Designing a nanobody against a MarR family regulator

The surface this nanobody comes to cover is mostly helical, with a short stretch of strand and some adjoining loop. It belongs to a DNA-binding MarR family transcriptional regulator from Actinomycetes. Every structure here is a computer model, and every verdict on binding is a prediction drawn from the modelled interface, with nothing measured.

Target sequence: MSTVGSVRNLMTELTSDEIRLWRAWTSASEVSRRRIADDVGAATGLSASDFGVLSRLVHLGEGTLRQNELAASMDWHRSRLSHQLSRMEQRGQVSRSSAGGGMVVTITDAGRAAIDAARPVHAEAVRKHLSGLVPEGQFDAFVDALERIAEGA

Starting nanobody: DVQLVESGGGLVQAGGSLRVSCAASGRTSRIFLVGWFRQAPGKEREFVAAITWILGTTYYADSVKGRFTISRDSAKNTVYLQMNSLKPEDTAVYYCAAIRLGYGFGLSDRGYYVYWGQGTQVTVSS

Predicted complex (target, then binder):
């Protein structure tokens, strides 16, 4: 606990334990996410964004999703997704067409082969850089805490 | 801070119909998609159907296609699962669940669903 001789205003300053938590969270979340993305990229050539798009197309859309629905599922602005899809089209991973009053994104055979190859690499990377580092017996408590934080409750 | 409450479960004869409801409350703007899962005794929880919150796009497990219909009443923040031509193997606890806007998306994997209801029992007798 890092108290600099004043405890009367704890409501306006972080405690030592709060500082420790904030710093650990900030570091762990960035580093683990980066290392997982690096492992997938090194093995498959897919970025984290490539993986996110392809996995949604396969698991949500059965190979096809409306572009605005894909953007919503990723919580991205329309322009960010459009740029991402343009790059993926150039690599032959997806295609876009007009249908039903909007743009539709379809995974190609090459895109499907890429995500199929990437999923086991991603699973191993998650084990190596995140889940496997959680101490035995603490897994459920850790997940519960993270879910509470994400809820904002 | 999203709460999901199921209702409408019960006992029904094979070949019959039943509608279950999922009422959402709280910060419903955080919802991307609502899905139904079911769990029979001794079995793993399995995906049944889902509907996207805004656009109303529907998805179904192969085992229920053509028999079940998922829909949404946006004014009531309620999702319905109409179950027709029910079979004894449809007997299960039916759970309503929702995916939050953002990453970690998978339709049939319960690990992507952040919000869950308490479940409602559906029993289909021979």
């Amino acid at each position: 606990m890092s108290t600099v001789g004043s405890v009367r205003n704890l409501m306006t300053e972080l405690t030592s334990d709060e500082i420790r938590l904030w710093r650990a969270w900030t570091s762990a979340s960035e580093v683990s996410r980066r290392r997982i993305a690096d492992d997938v990229g090194a093995a498959t050539g897919l970025s984290a964004s490539d993986f996110g798009v392809l996995s949604r197309l396969v698991h949500l859309g059965e190979g096809t999703l409306r572009q605005n629905e894909l953007a919503a599922s990723m919580d991205w602005h329309r322009s960010r997704l459009s740029h991402q899809l343009s790059r993926m089209e150039q690599r032959g991973q997806v295609s876009r067409s007009s249908a039903g009053g909007g743009m539709v994104v379809t995974i190609t055979d090459a895109g499907r082969a890429a995500i199929d190859a990437a999923r086991p690499v991603h699973a191993e990377a998650v084990r190596k850089h995140l889940s496997g580092l959680v101490p035995e017996g603490q897994f459920d408590a850790f997940v519960d805490a993270l879910e509470r934080i994400a809820e904002g409750a | 801070d999203v709460q999901l409450v199921e209702s409408g479960g019960g006992l029904v004869q094979a070949g019959g119909s039943l509608r279950v409801s999922c009422a959402a409350s709280g910060r419903t703007s955080r919802i991307f998609l609502v899905g139904w899962f079911r769990q029979a005794p001794g079995k793993e929880r399995e995906f049944v159907a889902a509907i996207t919150w805004i656009l109303g796009t529907t998805y179904y497990a192969d085992s229920v296609k053509g028999r079940f219909t998922i829909s949404r009443d946006s004014a009531k923040n309620t999702v319905y699962l109409q179950m027709n031509s029910l079979k004894p193997e449809d007997t299960a606890v039916y759970y309503c669940a929702a995916i939050r806007l953002g990453y970690g998306f998978g339709l049939s994997d319960r690990g992507y669903y952040v919000y869950w209801g308490q479940g409602t029992q559906v029993t289909v007798s021979s």

Residues are numbered sequentially along each chain, without an antibody numbering scheme. Each round alters the template, the best design so far. At first this is the starting nanobody, which the model cannot place on the target with confidence.

1. Q: What does Phe32Thr, in the binder's CDR1, do? A: It comes out behind in the prediction. A large aromatic side chain gives way to a small polar one, but neither design has a reliable placement, so no contact explains the loss. The template stays.

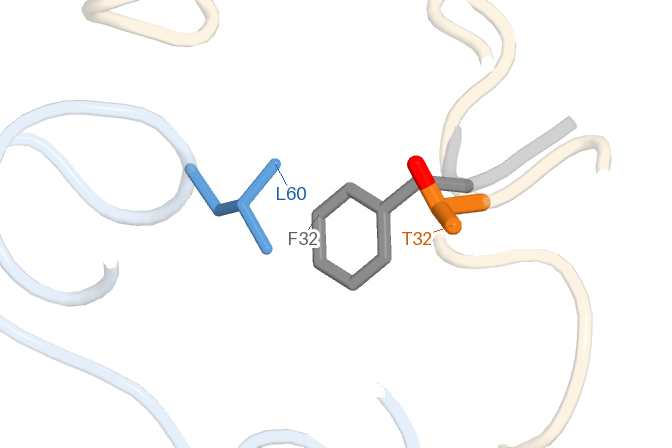
Phe32Thr near target Leu60, with the old binder laid onto the new pose; the old side chain is gray, the new one orange and target residues blue. Dashes in these pictures mark polar contacts in a single prediction; a bond that most other predictions lack is treated as absent in the text.

2. Q: How does Thr52Tyr, in CDR2, fare? A: It is predicted to be harmful. Tyrosine keeps a hydroxyl but needs far more room. With the binder's position still uncertain, we cannot say whether that matters, and Thr52 remains.

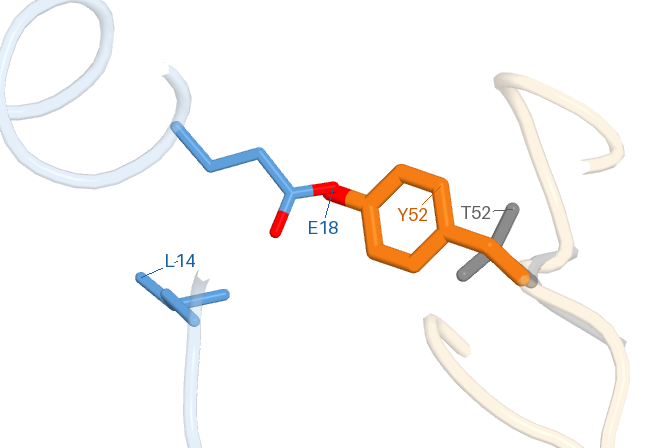
Thr52Tyr with target Leu14 and Glu18, the old binder laid onto the new pose.

3. Q: What about Tyr59Leu/Leu101Trp, in CDR2 and CDR3? A: The result is a predicted loss. One loop gives up an aromatic ring and the other gains one, with no dependable pose before or after. Neither substitution can be singled out, and neither is kept.

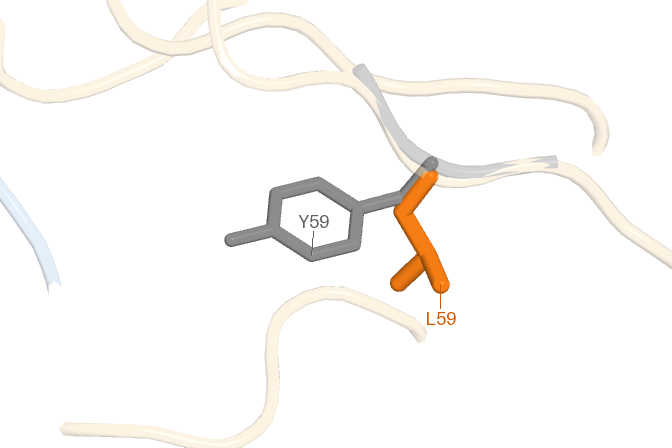
Tyr59Leu, with the old binder laid onto the new pose and no target residue close enough to draw.

4. Q: What follows from Gly104Asp/Leu107Tyr, both in CDR3? A: This pair is predicted to be deleterious. It adds charge and bulk while removing a flexible glycine, but the placement remains too doubtful to supply a reason. We still hold the starting design.

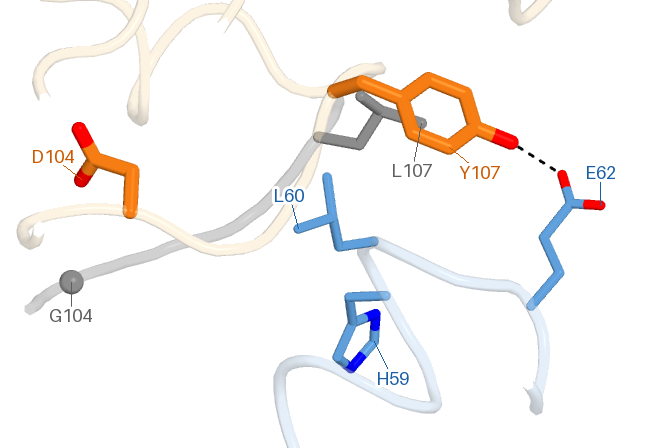
Gly104Asp/Leu107Tyr with target His59, Leu60 and Glu62.

5. Q: And Leu101Lys alone, in CDR3? A: The modelled interface improves greatly, and this becomes the template. The binder now has a credible pose, with Lys101 against target Ala72 and Asp75. Lysine's hydrocarbon stem can lie along alanine while its positive tip may suit the acidic surroundings, although no salt bridge appears. The credit belongs to this substitution, but the mechanism is an inference.

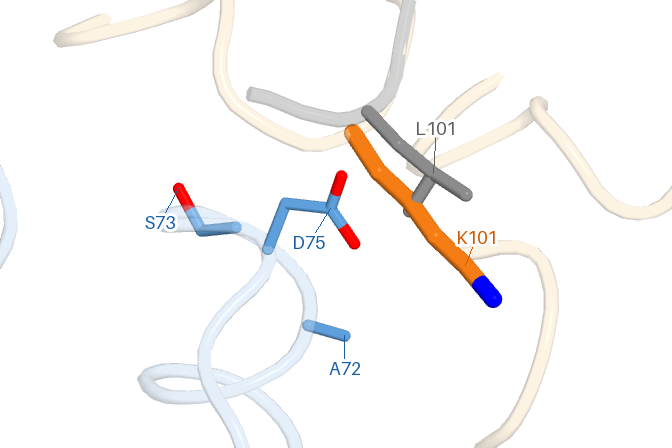
Leu101Lys with target Ala72, Ser73 and Asp75.

6. Q: What happens with Leu55Lys/Lys101Met, in CDR2 and CDR3? A: They come out far behind in the prediction. Binder Leu55 rests on target Arg66 and Glu69, whereas Lys55 keeps Glu69 and trades Arg66 for Asn68. Met101 retains Ala72 but leaves Asp75. New backbone hydrogen bonds from binder residues 102 to 104 to target Ala72 and Ser73 do not compensate. Repulsion from Arg66, removal of the charge at 101, or both could be responsible. The template stands.

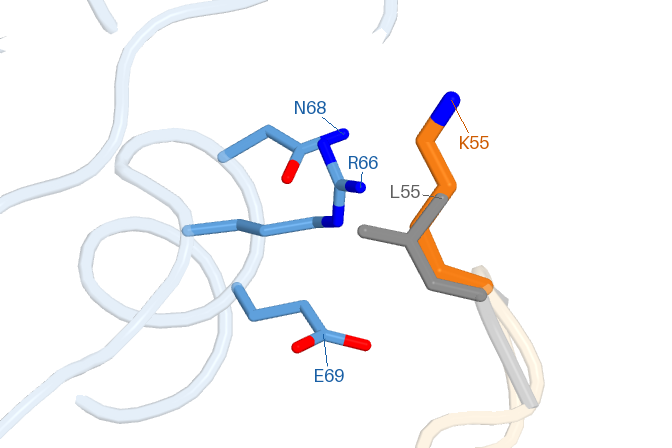
Leu55Lys with target Arg66, Asn68 and Glu69.

7. Q: What do we get from Leu55Glu/Tyr59Thr, both in CDR2? A: The pair is predicted to be neutral. Glu55 keeps leucine's contacts and adds a salt bridge to target Arg66. The shorter Thr59 loses tyrosine's contact with target Leu60 and its hydrogen bond to that residue's backbone. A gain may be cancelling a loss. Elsewhere, binder Phe32 meets Glu69, CDR3 gains backbone pairing, and Lys101 leaves Asp75, which suggests that this last contact is dispensable. The template is unchanged.

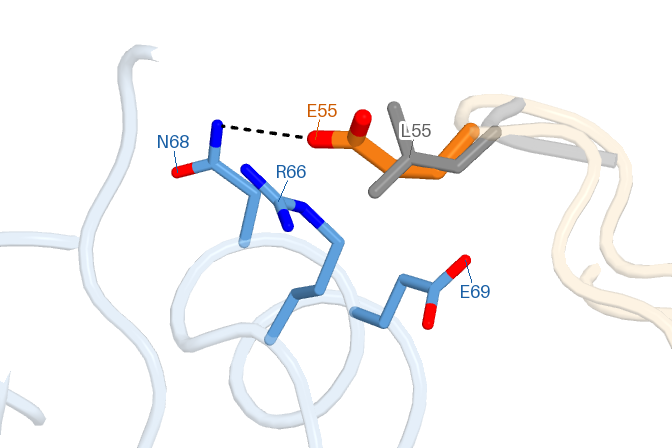
Leu55Glu with target Arg66, Asn68 and Glu69.

8. Q: How does Arg100Lys, in CDR3, compare? A: It is predicted to be harmless, with no real gain. Both side chains form a salt bridge with target Glu151, and only arginine also hydrogen-bonds to the backbone of Ala150. That extra bond apparently matters little while the charge pair survives. Arg100 stays.

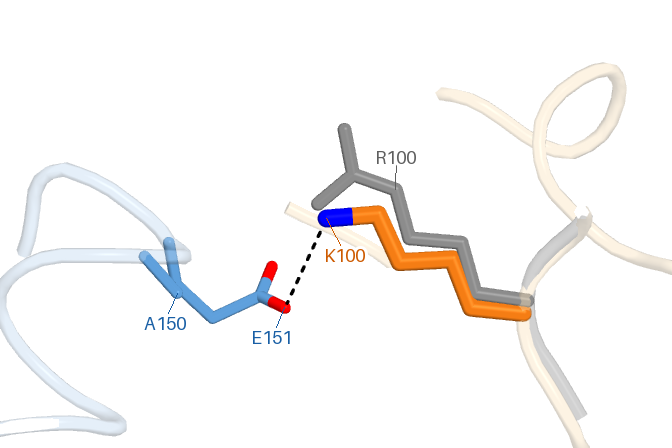
Arg100Lys with target Ala150 and Glu151.

9. Q: What is the effect of Phe105Tyr/Leu107Phe, in CDR3? A: It is a predicted gain, and both substitutions enter the template. Phe105 touches target Ser55 and Arg56, while Tyr105 keeps only Arg56. Phe107 takes over leucine's place against target Leu60, and binder Gly104 loses a hydrogen bond to Ser73. Tyrosine may suit arginine's flat, charged end, or Phe107 may cover Leu60 better, but the contacts alone do not explain the gain.

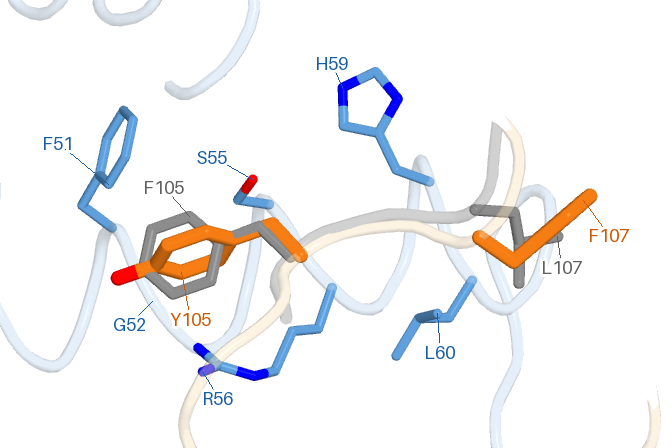
Phe105Tyr/Leu107Phe with target residues including Ser55, Arg56, His59 and Leu60.

10. Q: Where does Tyr103Arg/Gly106Ile, in CDR3, take us? A: To a large predicted loss, so the template stays. Tyr103 only brushes target Ser73 and Ala150, and Gly106 only grazes His59 and Leu60, yet replacing them leaves the binder without a trustworthy placement. Arginine may be unwelcome near target Arg56, or isoleucine may prevent a bend that glycine allows. Residues with little contact can evidently still matter.

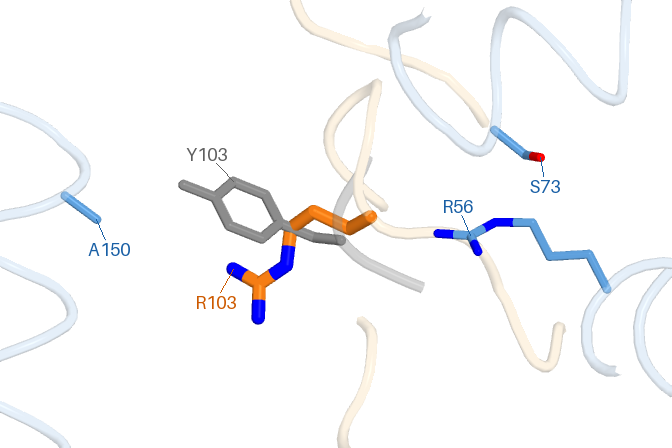
Tyr103Arg with target Arg56, Ser73 and Ala150, the variant laid onto the earlier design's pose.

11. Q: What of Phe32Met/Tyr105Trp, in CDR1 and CDR3? A: The modelled interface deteriorates. Phe32 sits against target Leu60, Ala72 and Ser73, and Met32 loses Ala72. Trp105 spreads beyond Arg56 to target Phe51, Ser55, His59 and His122, so touching more of the target is no guarantee of a better design. The loss could reflect the missing ring at 32 or an awkward fit for tryptophan. Both are dropped.

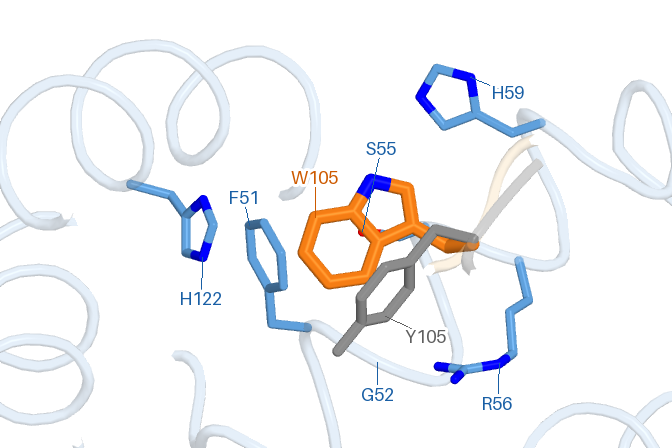
Tyr105Trp with target residues including Phe51, Ser55, Arg56, His59 and His122.

12. Q: How does Gly106Ile/Phe107Trp, in CDR3, turn out? A: It falls behind in the prediction and is set aside. Ile106 leans on target His59, and Trp107 exchanges the contact with Leu60 for a hydrogen bond to the His59 backbone. Binder Tyr105 gains His59 and Leu60, but Gly102 and Gly104 lose their backbone hydrogen bonds to Arg56. The added bulk plausibly reshapes the loop. Gly106Ile has now appeared in two losses, though never alone.

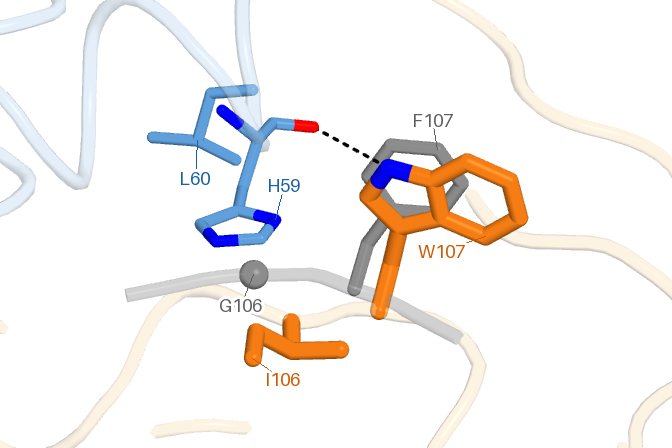
Gly106Ile/Phe107Trp with target His59 and Leu60.

13. Q: What does Tyr59Arg/Tyr105Leu, in CDR2 and CDR3, bring? A: The prediction is essentially unchanged, and so is the template. Arg59 keeps the hydrogen bond to the target's Leu60 backbone, adds one to Gly61 and forms a salt bridge with Glu62. Binder Tyr103 also pairs its backbone with Ser73. Leu105, however, only skims the helix where tyrosine lies against Arg56. Better charge matching may be offsetting the lost ring.

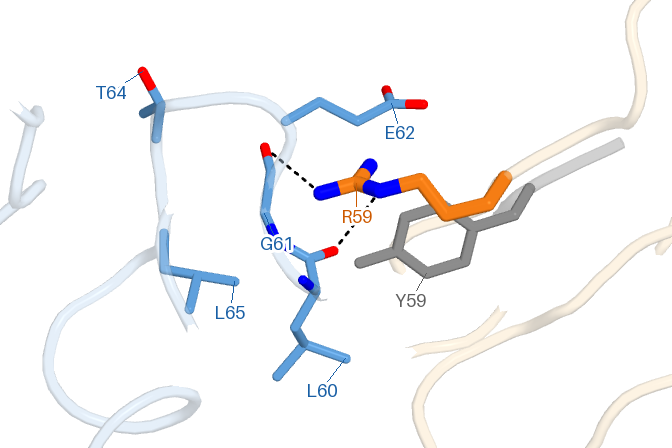
Tyr59Arg with target residues including Leu60, Gly61 and Glu62.

14. Q: What about Phe32Tyr/Tyr105Gln, in CDR1 and CDR3? A: These are predicted to be harmful and are not kept. Tyr32 retains phenylalanine's contacts and hydrogen-bonds to target Glu69, while binder Thr57 loses its own bond to Glu69, so one donor may simply displace another. Gln105 stays against Arg56 and hydrogen-bonds to Ser55, which may be poor payment for an aromatic face.

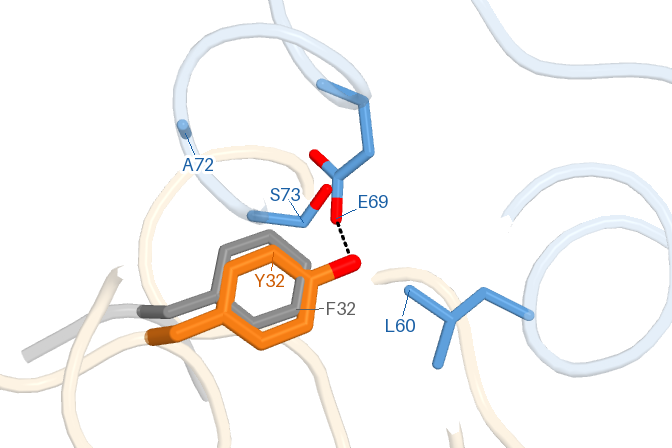
Phe32Tyr with target Leu60, Glu69, Ala72 and Ser73.

15. Q: What comes of Tyr103Gln/Phe107Lys, in CDR3? A: The pair comes out ahead in the prediction and becomes the template. Where Tyr103 makes only glancing contact, Gln103 pairs its backbone with target Ser73. Lys107 lies against Leu60 as phenylalanine does, but also hydrogen-bonds to the backbones of His59 and Leu60 and forms a salt bridge with Glu62. Binder Tyr59 shifts from Leu60 to Gly61 and Glu62, and Lys101 leaves Asp75. Lysine seems well suited to a hydrophobic spot beside an acid, though neither substitution is tested alone.

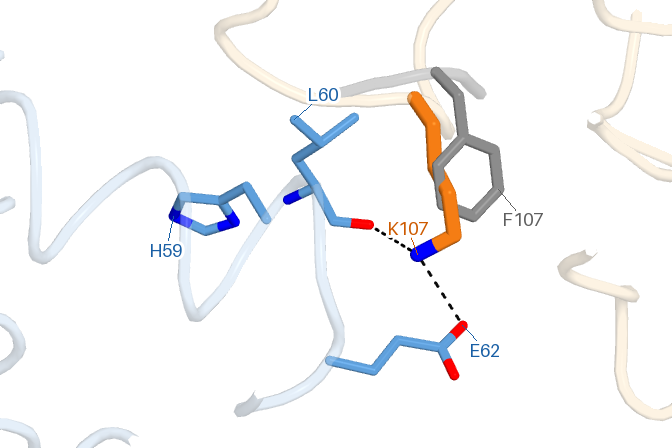
Phe107Lys with target His59, Leu60 and Glu62.

The best design overall carries Leu101Lys/Tyr103Gln/Phe105Tyr/Leu107Lys relative to the start, all in CDR3. It comes out far ahead of the starting nanobody in the prediction, and its interface is modelled with confidence.

Final nanobody: DVQLVESGGGLVQAGGSLRVSCAASGRTSRIFLVGWFRQAPGKEREFVAAITWILGTTYYADSVKGRFTISRDSAKNTVYLQMNSLKPEDTAVYYCAAIRKGQGYGKSDRGYYVYWGQGTQVTVSS

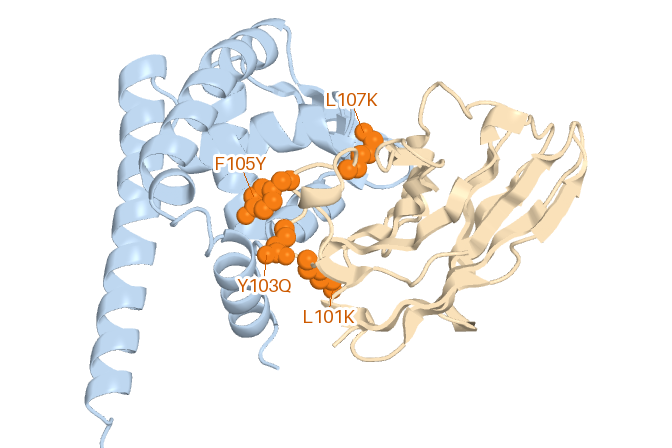
The whole final complex, with the target pale blue, the binder pale orange and the side chains that differ from the start as orange spheres.

So what does this target want? The predictions favor positive side chains facing its acids: binder Lys107 at Glu62, and Arg30 with arginine or lysine at 100 at Glu151, which also accepts a hydrogen bond from Tyr115. They favor lysine over leucine at 101, the clearest single gain, even though its contact with Asp75 does not last.

Between these charges, the favored design lays binder Phe32 across target Leu60, Glu69, Ala72 and Ser73, Tyr105 against Arg56, Leu55 on Arg66 and Glu69, and Tyr59 on Gly61 and Glu62. The small hydroxyl side chains of Thr52 and Thr57 hydrogen-bond to Glu69, while the backbone of Gly102, Gln103 and Gly104 pairs with the target at Ala72 and Ser73.

The predictions argue for caution with replacing Phe32, with bulk at 52, 104 or 106, with tryptophan at 105 or 107, and with positive charge at 55 or 103, near the target's arginines. Most of those warnings come from paired substitutions or uncertain poses, so they remain tentative. Above all, extra contacts alone do not reliably bring a predicted gain.